# Nanobody mutations against a Sphingobacterium DUF7674 domain-containing protein

Target, the DUF7674 domain-containing protein: MKKLNQYRAGLFMVLHYREIRSEIRPLMRKHNFAGVLQAIVNHLRTLREEGNIDKICRHIRFLGRIYARGNHYVKYILENLFIRSLRGLERTSTNTEWGTIQQHLPLMFLSIYAEQKKGHVII

Starting nanobody, numbered sequentially along the chain, as is the target: QVQLQESGGGLVQAGGSLRLSCAVSGILLDDDDLYWYRQAPGKQRELVAIILSGNNRFYADSAKGRFTISRDNTKNTVYLQMDNLKPEDTAVYYCNARIRGRKYWGQGTQVTVSS

Predicted complex (target, then binder):
């Protein structure tokens, strides 16, 4: 199966994220995949503030599927914008809410997040 | 110098249980990230269970409720308890540790589940 590049991943994101589609579509036209991911990260923060944990969990699982199929650039952007942003979700969530979010993170995301929190440098 | 050695695999009937062990030598385990992967014939290696720092444990959907990852630092060993085994669990199981910025892999142990 062919790996997803940023344009195909972005198209899936436009279709999936209906509530911010009007923000994402212009960013895709400018070939700004990092901007698309930042818009998604901001949307997840809004859902966190609203207490909408169910939507957060569904969106996280979607991003996991994109990551699994993504090429190196798609993976890189997800790791450095989305996964790195999980610190903010953890900080602003109760223990129960964060526990629920963690249980819906794909194992690969949990692994990468754990490394980011430790500040691991491969020597 | 650092070695990971899996054991405890074998042939088991569906519904049975196995306990895999991963003995670590050459370095002492502390609060390290520990992983079990598996690879079935013709398939990509997949992550099955992890212990992260603070002893937080997480499982793949296929393993939830049936598999338990644990560690015993006094024996320098990582375990995977596998209950209610299914033919789909047939694979080579690998332990993996990330210790002080380095990744270490075991050689794997075969688990075969017959109907």
């Amino acid at each position: 199966m062919k790996k997803l590049n940023q344009y195909r991943a972005g198209l899936f994101m436009v279709l999936h994220y209906r509530e911010i589609r009007s923000e994402i579509r212009p960013l895709m036209r400018k070939h700004n995949f990092a901007g698309v991911l930042q818009a998604i990260v901001n949307h997840l923060r809004t859902l966190r503030e609203e207490g909408n944990i169910d939507k957060i969990c569904r969106h996280i699982r979607f991003l996991g599927r994109i990551y699994a199929r993504g090429n190196h650039y798609v993976k890189y952007i997800l790791e450095n914008l989305f996964i790195r942003s999980l610190r903010g979700l953890e900080r602003t969530s109760t223990n129960t809410e964060w526990g629920t979010i963690q249980q819906h993170l794909p194992l690969m995301f949990l692994s990468i997040y754990a490394e980011q929190k430790k500040g691991h440098v491969i020597i | 110098q650092v070695q990971l050695q899996e054991s405890g695999g074998g042939l088991v009937q569906a519904g049975g249980s196995l306990r895999l062990s991963c003995a670590v030598s050459g370095i002492l385990l502390d609060d390290d990230d520990l992983y079990w992967y598996r690879q079935a014939p013709g398939k990509q290696r997949e992550l099955v269970a992890i212990i992260l720092s603070g002893n937080n444990r997480f499982y793949a959907d296929s393993a939830k409720g049936r598999f338990t990852i644990s560690r015993d630092n006094t024996k320098n060993t990582v375990y995977l308890q596998m209950d209610n085994l299914k033919p789909e669990d047939t694979a080579v199981y690998y332990c993996n540790a990330r210790i002080r910025g380095r990744k270490y892999w075991g050689q794997g142990t075969q688990v075969t589940v017959s109907s």

Nothing was measured in the laboratory; every structure and every effect described here is a computational prediction.

## The CDR loops

Step 1 introduced Asp32Gln/Phe58Asn/Gly101Leu into the starting nanobody. Binder Asp32 (CDR1) had no steady contact, Phe58 (CDR2) packed against target Gln102 and Leu110, and Gly101 (CDR3) grazed target Val121. Predicted binding was weaker, and the mutations were discarded. No reliable pose emerged. Loss of the aromatic ring was a plausible cause, but the three effects could not be separated.

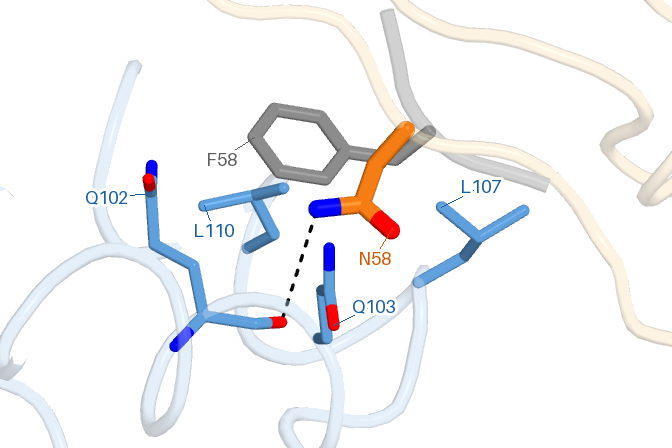
Phe58Asn beside target Gln102, Gln103, Leu107 and Leu110, with the old side chain gray, the new one orange and target residues blue. These views use one predicted model apiece and draw its polar contacts as dashes; a bond that most other predictions lack is treated as absent in the text.

Step 2 tested Leu52Val, shortening a CDR2 side chain that rested on target Ala114. The result was a predicted loss, so leucine stayed. The variant could not be placed with confidence; valine may have reached the small alanine less well in this background.

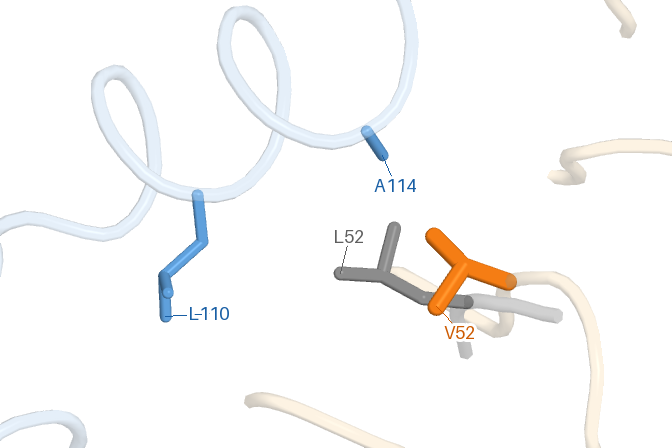
Leu52Val near target Leu110 and Ala114.

In step 3, Asp33Asn neutralized a CDR1 residue that formed a salt bridge with target Lys118. Predicted binding was stronger, and the variant became the parent sequence. Asn33 hydrogen-bonded to target Glu115 and packed against Lys118, while binder Ile50 exchanged its contact with target Leu110 for one with Ser111. An amide can donate a hydrogen bond to a glutamate that aspartate would repel, which probably outweighed the lost salt bridge.

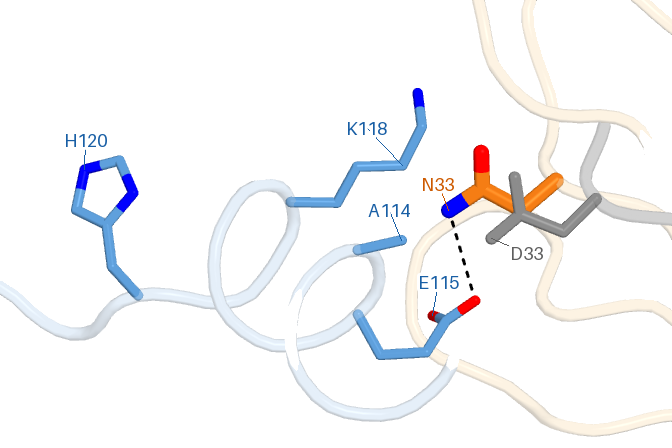
Asp33Asn among target Ala114, Glu115, Lys118 and His120.

Step 4, Ile50Leu, moved the branch point of a CDR2 side chain lying against target Leu107 and Ser111. Predicted binding was reduced, and isoleucine was retained. Leu50 touched only Leu107, suggesting that shape mattered here as well as hydrophobicity.

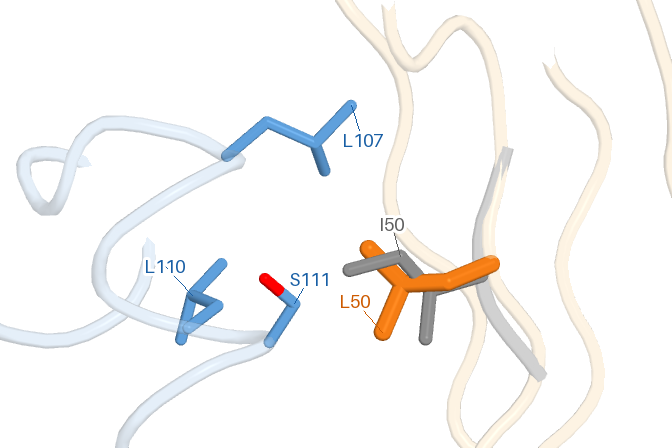
Ile50Leu with target Leu107, Leu110 and Ser111.

Step 5 made Phe58Leu, replacing the ring that lay on target Gln102 and Leu110. This variant was expected to be a much weaker binder and was set aside. Its placement on the target was uncertain. Leucine is also nonpolar, but presumably could not substitute for the broad, flat face of phenylalanine.

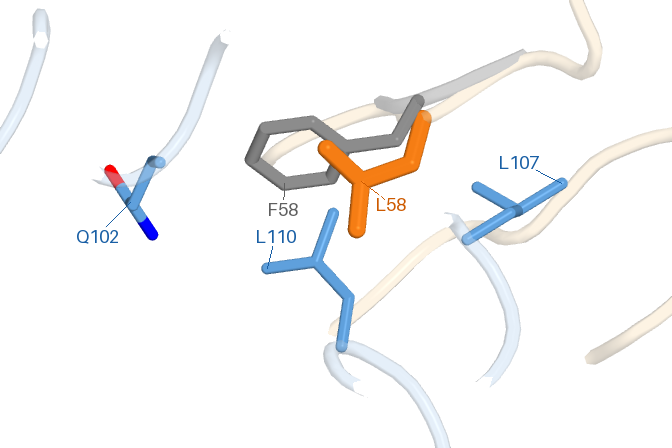
Phe58Leu, laid onto the earlier design's pose, beside target Gln102, Leu107 and Leu110.

## CDR3 and binder position 52

Step 6 introduced Arg102Val at a CDR3 position with no persistent target contact. It gave a predicted gain and was carried forward. Val102 made no steady contact either, although binder Asp31 acquired a salt bridge with target Lys118. The effect was probably indirect, perhaps through loop shape or reduced positive charge.

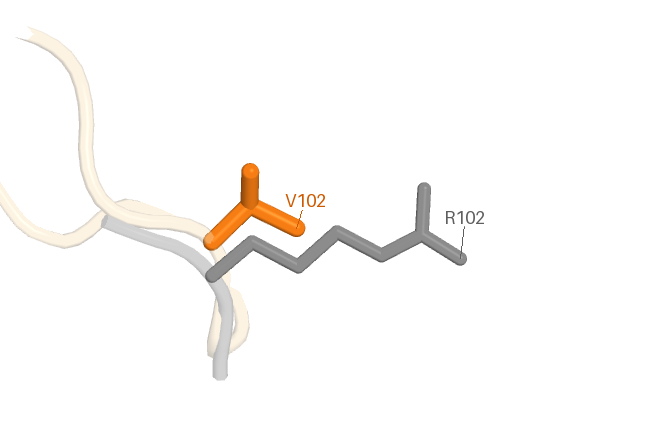
Arg102Val, with no target residue close enough to be drawn.

In step 7, Leu52Arg put a long, charged side chain where leucine had packed against target Ala114. Predicted binding was far weaker, and the parent sequence was kept. No dependable pose was obtained. Alanine offers nothing to pair with a charge, so arginine was probably a poor match in both size and polarity.

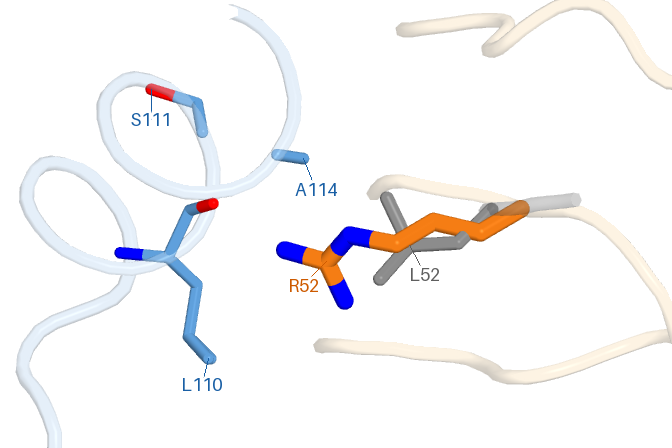
Leu52Arg, laid onto the earlier design's pose, near target Leu110, Ser111 and Ala114.

Step 8, Lys103Arg, preserved the charge of a CDR3 residue that had no steady partner on the target. A large predicted loss followed, and lysine remained. The complex could not be modelled confidently, and the known contacts did not explain why.

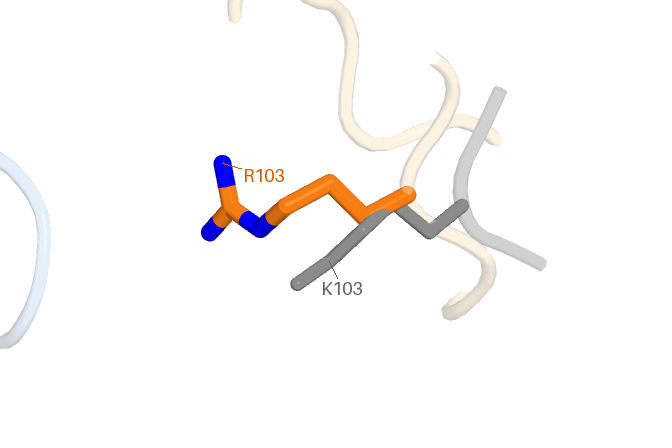
Lys103Arg, with no target residue within drawing range.

Step 9 applied Arg98Asn to a CDR3 residue that by then packed against target Glu115 and His120. Predicted binding was improved, making this the new parent sequence. Asn98 kept both packing contacts and hydrogen-bonded to both residues, and binder Gly101 gained a backbone hydrogen bond to His120. The shorter polar side chain probably allowed the loop to settle more closely against the target.

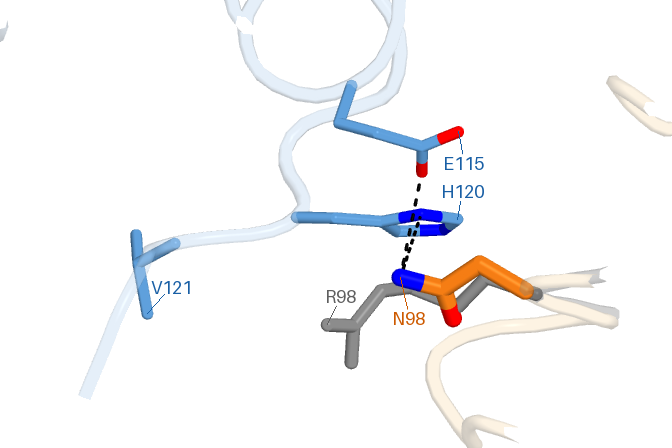
Arg98Asn with target Glu115, His120 and Val121.

## The surface around target Ala114 and Glu115

Step 10 combined Leu29Ser/Leu52Val/Ser53Asp. Binder Leu29 (CDR1) lacked a steady contact, Leu52 sat on target Ala114, and Ser53 (CDR2) only brushed target Lys118. The variant was expected to be a stronger binder, and all three mutations entered the parent sequence.

Ser29 remained without a steady partner, Val52 packed on Ala114, and Asp53 formed a salt bridge with target Lys117. Binder Asn33 gained a hydrogen bond to the Ala114 backbone, and Asn98 shifted its packing from target His120 to Lys118. The Asp31 salt bridge and the contact between Ile50 and target Ser111 were lost. The new charge pair was a plausible contributor, but no mutation was isolated. Since Leu52Val alone had been a predicted loss in step 2, valine was either suited to the new background or offset by its companions.

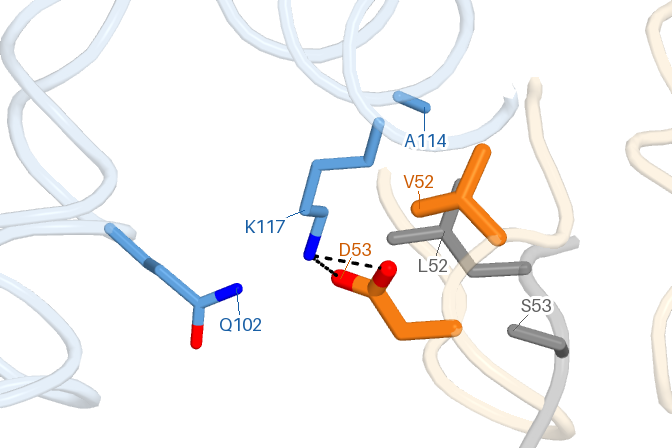
Ser53Asp and Leu52Val near target Gln102, Ala114 and Lys117, with the old binder laid onto the new pose.

Step 11 repeated Lys103Arg, with binder Lys103 now forming a salt bridge to target Glu115. Predicted binding was essentially unchanged, and the mutation was not adopted. Arg103 made only slight contact with Glu115, binder Asn33 lost its bond to the target Ala114 backbone, and Asn98 moved its packing from Lys118 back to His120. The contrast with step 8 suggested that the effect depended on the surrounding sequence and that this salt bridge was not essential.

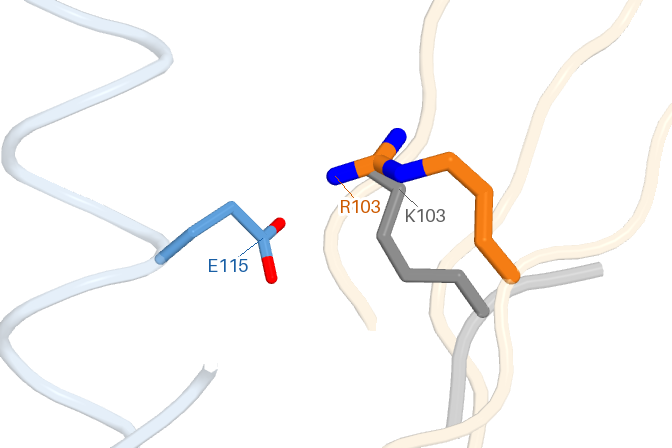
Lys103Arg beside target Glu115.

In step 12, Asn98Ser shortened a side chain that hydrogen-bonded to target Glu115 and packed against Glu115 and Lys118. There was no appreciable predicted gain or loss, so asparagine stayed. Ser98 gave up the packing but hydrogen-bonded to Glu115 and His120, while binder Asn33 again lost its bond to the Ala114 backbone. Either small hydrogen-bonding residue appeared adequate.

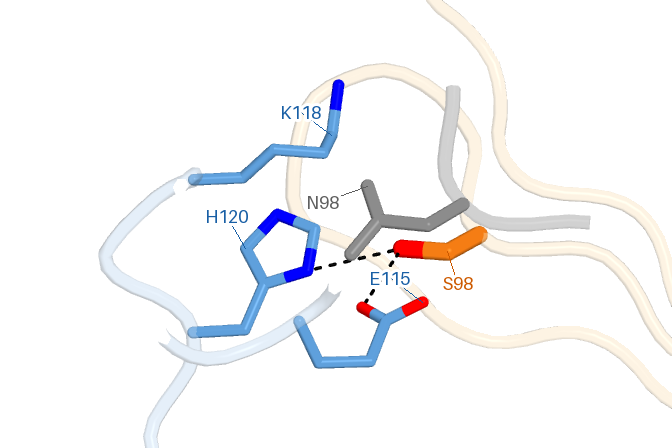
Asn98Ser among target Glu115, Lys118 and His120.

Step 13, Val52Thr, exchanged a methyl group for a hydroxyl in the residue resting on target Ala114. Predicted binding was sharply reduced, and valine was kept. Thr52 scarcely reached Ala114, and binder Asp53 lost its salt bridge with target Lys117, although Ile50 regained contact with Ser111. Because valine and threonine are similar in shape, polarity was the likely problem, consistent with the arginine result.

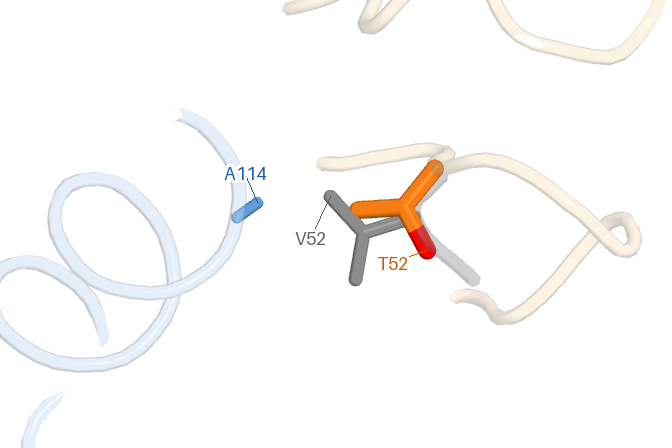
Val52Thr next to target Ala114.

Step 14 introduced Tyr35Trp/Asp53Ser/Asn98Ala. Binder Tyr35 (CDR1) packed against target Ser111 and Glu115 and hydrogen-bonded to Glu115. Asp53 paired with target Lys117, and Asn98 bonded to Glu115 while packing on it and Lys118. The combination produced a large predicted loss and was dropped. Trp35 hydrogen-bonded to Ser111 and still packed on Glu115, but Ser53 only skimmed Lys117, and Ala98 hardly touched Glu115 and His120. Removing a salt bridge and two hydrogen bonds to Glu115 probably explained the result, though each mutation's share was unknown.

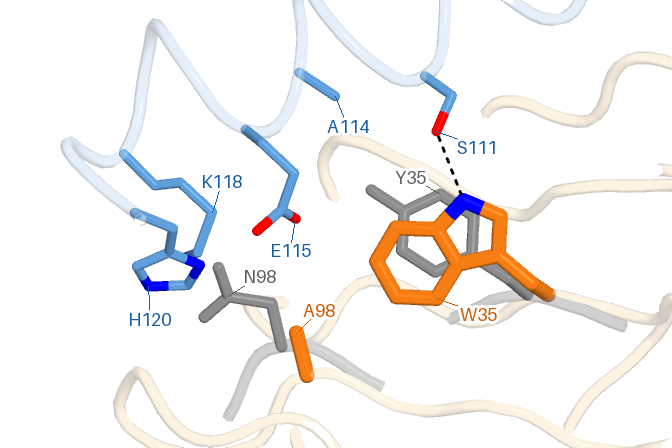
Tyr35Trp and Asn98Ala with target Ser111, Ala114, Glu115, Lys118 and His120.

## The surface around target Gln102 and Leu110

Step 15 tested Phe58Ile, placing a branched aliphatic residue where the ring met target Gln102 and Leu110. Predicted binding was weaker, and the parent sequence stood. Ile58 touched both residues and also Leu107, so having more partners did not help. As with leucine, the flat aromatic surface was probably what was missing.

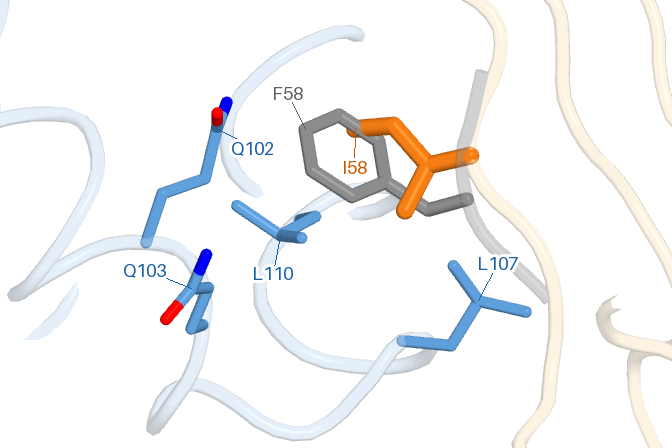
Phe58Ile beside target Gln102, Gln103, Leu107 and Leu110.

In step 16, Phe58Tyr added a hydroxyl to the same ring on target Gln102 and Leu110. The variant was expected to be a weaker binder and was not kept. Tyr58 still packed on Leu110 but hydrogen-bonded to Gln102 instead of packing against it, and binder Asn33 lost its bond to the target Ala114 backbone. Accommodating the hydroxyl may have shifted the nanobody slightly.

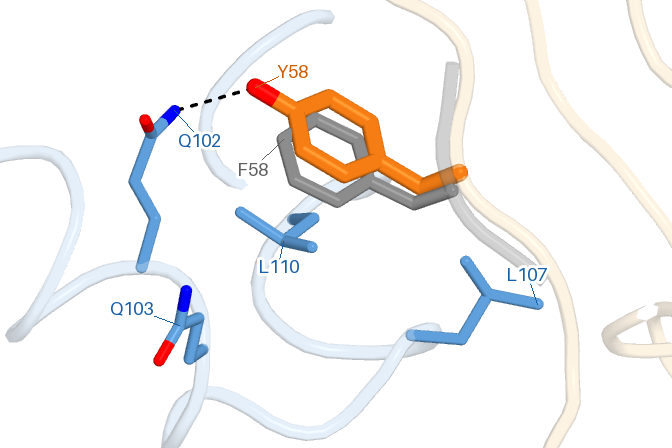
Phe58Tyr beside target Gln102, Gln103, Leu107 and Leu110.

## The interface as a whole

The best design was the step 10 variant, carrying Leu29Ser/Asp33Asn/Leu52Val/Ser53Asp/Arg98Asn/Arg102Val. Its interface was modelled with confidence, and its predicted binding was far stronger than that of the starting nanobody.

Final sequence: QVQLQESGGGLVQAGGSLRLSCAVSGILSDDDNLYWYRQAPGKQRELVAIIVDGNNRFYADSAKGRFTISRDNTKNTVYLQMDNLKPEDTAVYYCNANIRGVKYWGQGTQVTVSS

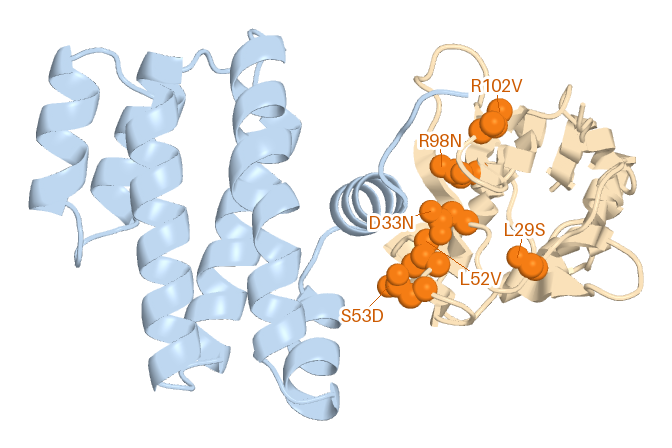
The final complex, with the target pale blue, the binder pale orange and side chains that differ from the start as orange spheres.

On the helical patch formed by target Gln102, Leu107, Leu110 and Ala114, the predictions favored closely fitted nonpolar side chains. These were isoleucine at binder position 50, phenylalanine at 58, and valine or, earlier, leucine at 52. Framework Leu47 also packed on target Leu107 but was never varied.

Around target Glu115, the predictions favored neutral hydrogen-bond donors: asparagine at binder position 33 and asparagine or serine at 98. Binder Tyr35 supplied another hydrogen bond, and Asp53 paired with target Lys117, although neither was tested alone. Away from direct contact, valine was preferred to arginine at binder position 102.

The predictions argued against charged or polar residues at binder position 52, leucine at 50, any tested replacement of Phe58, aspartate at 33 and arginine at 98. They also disfavored removing several polar contacts with target Glu115 and Lys117 at once.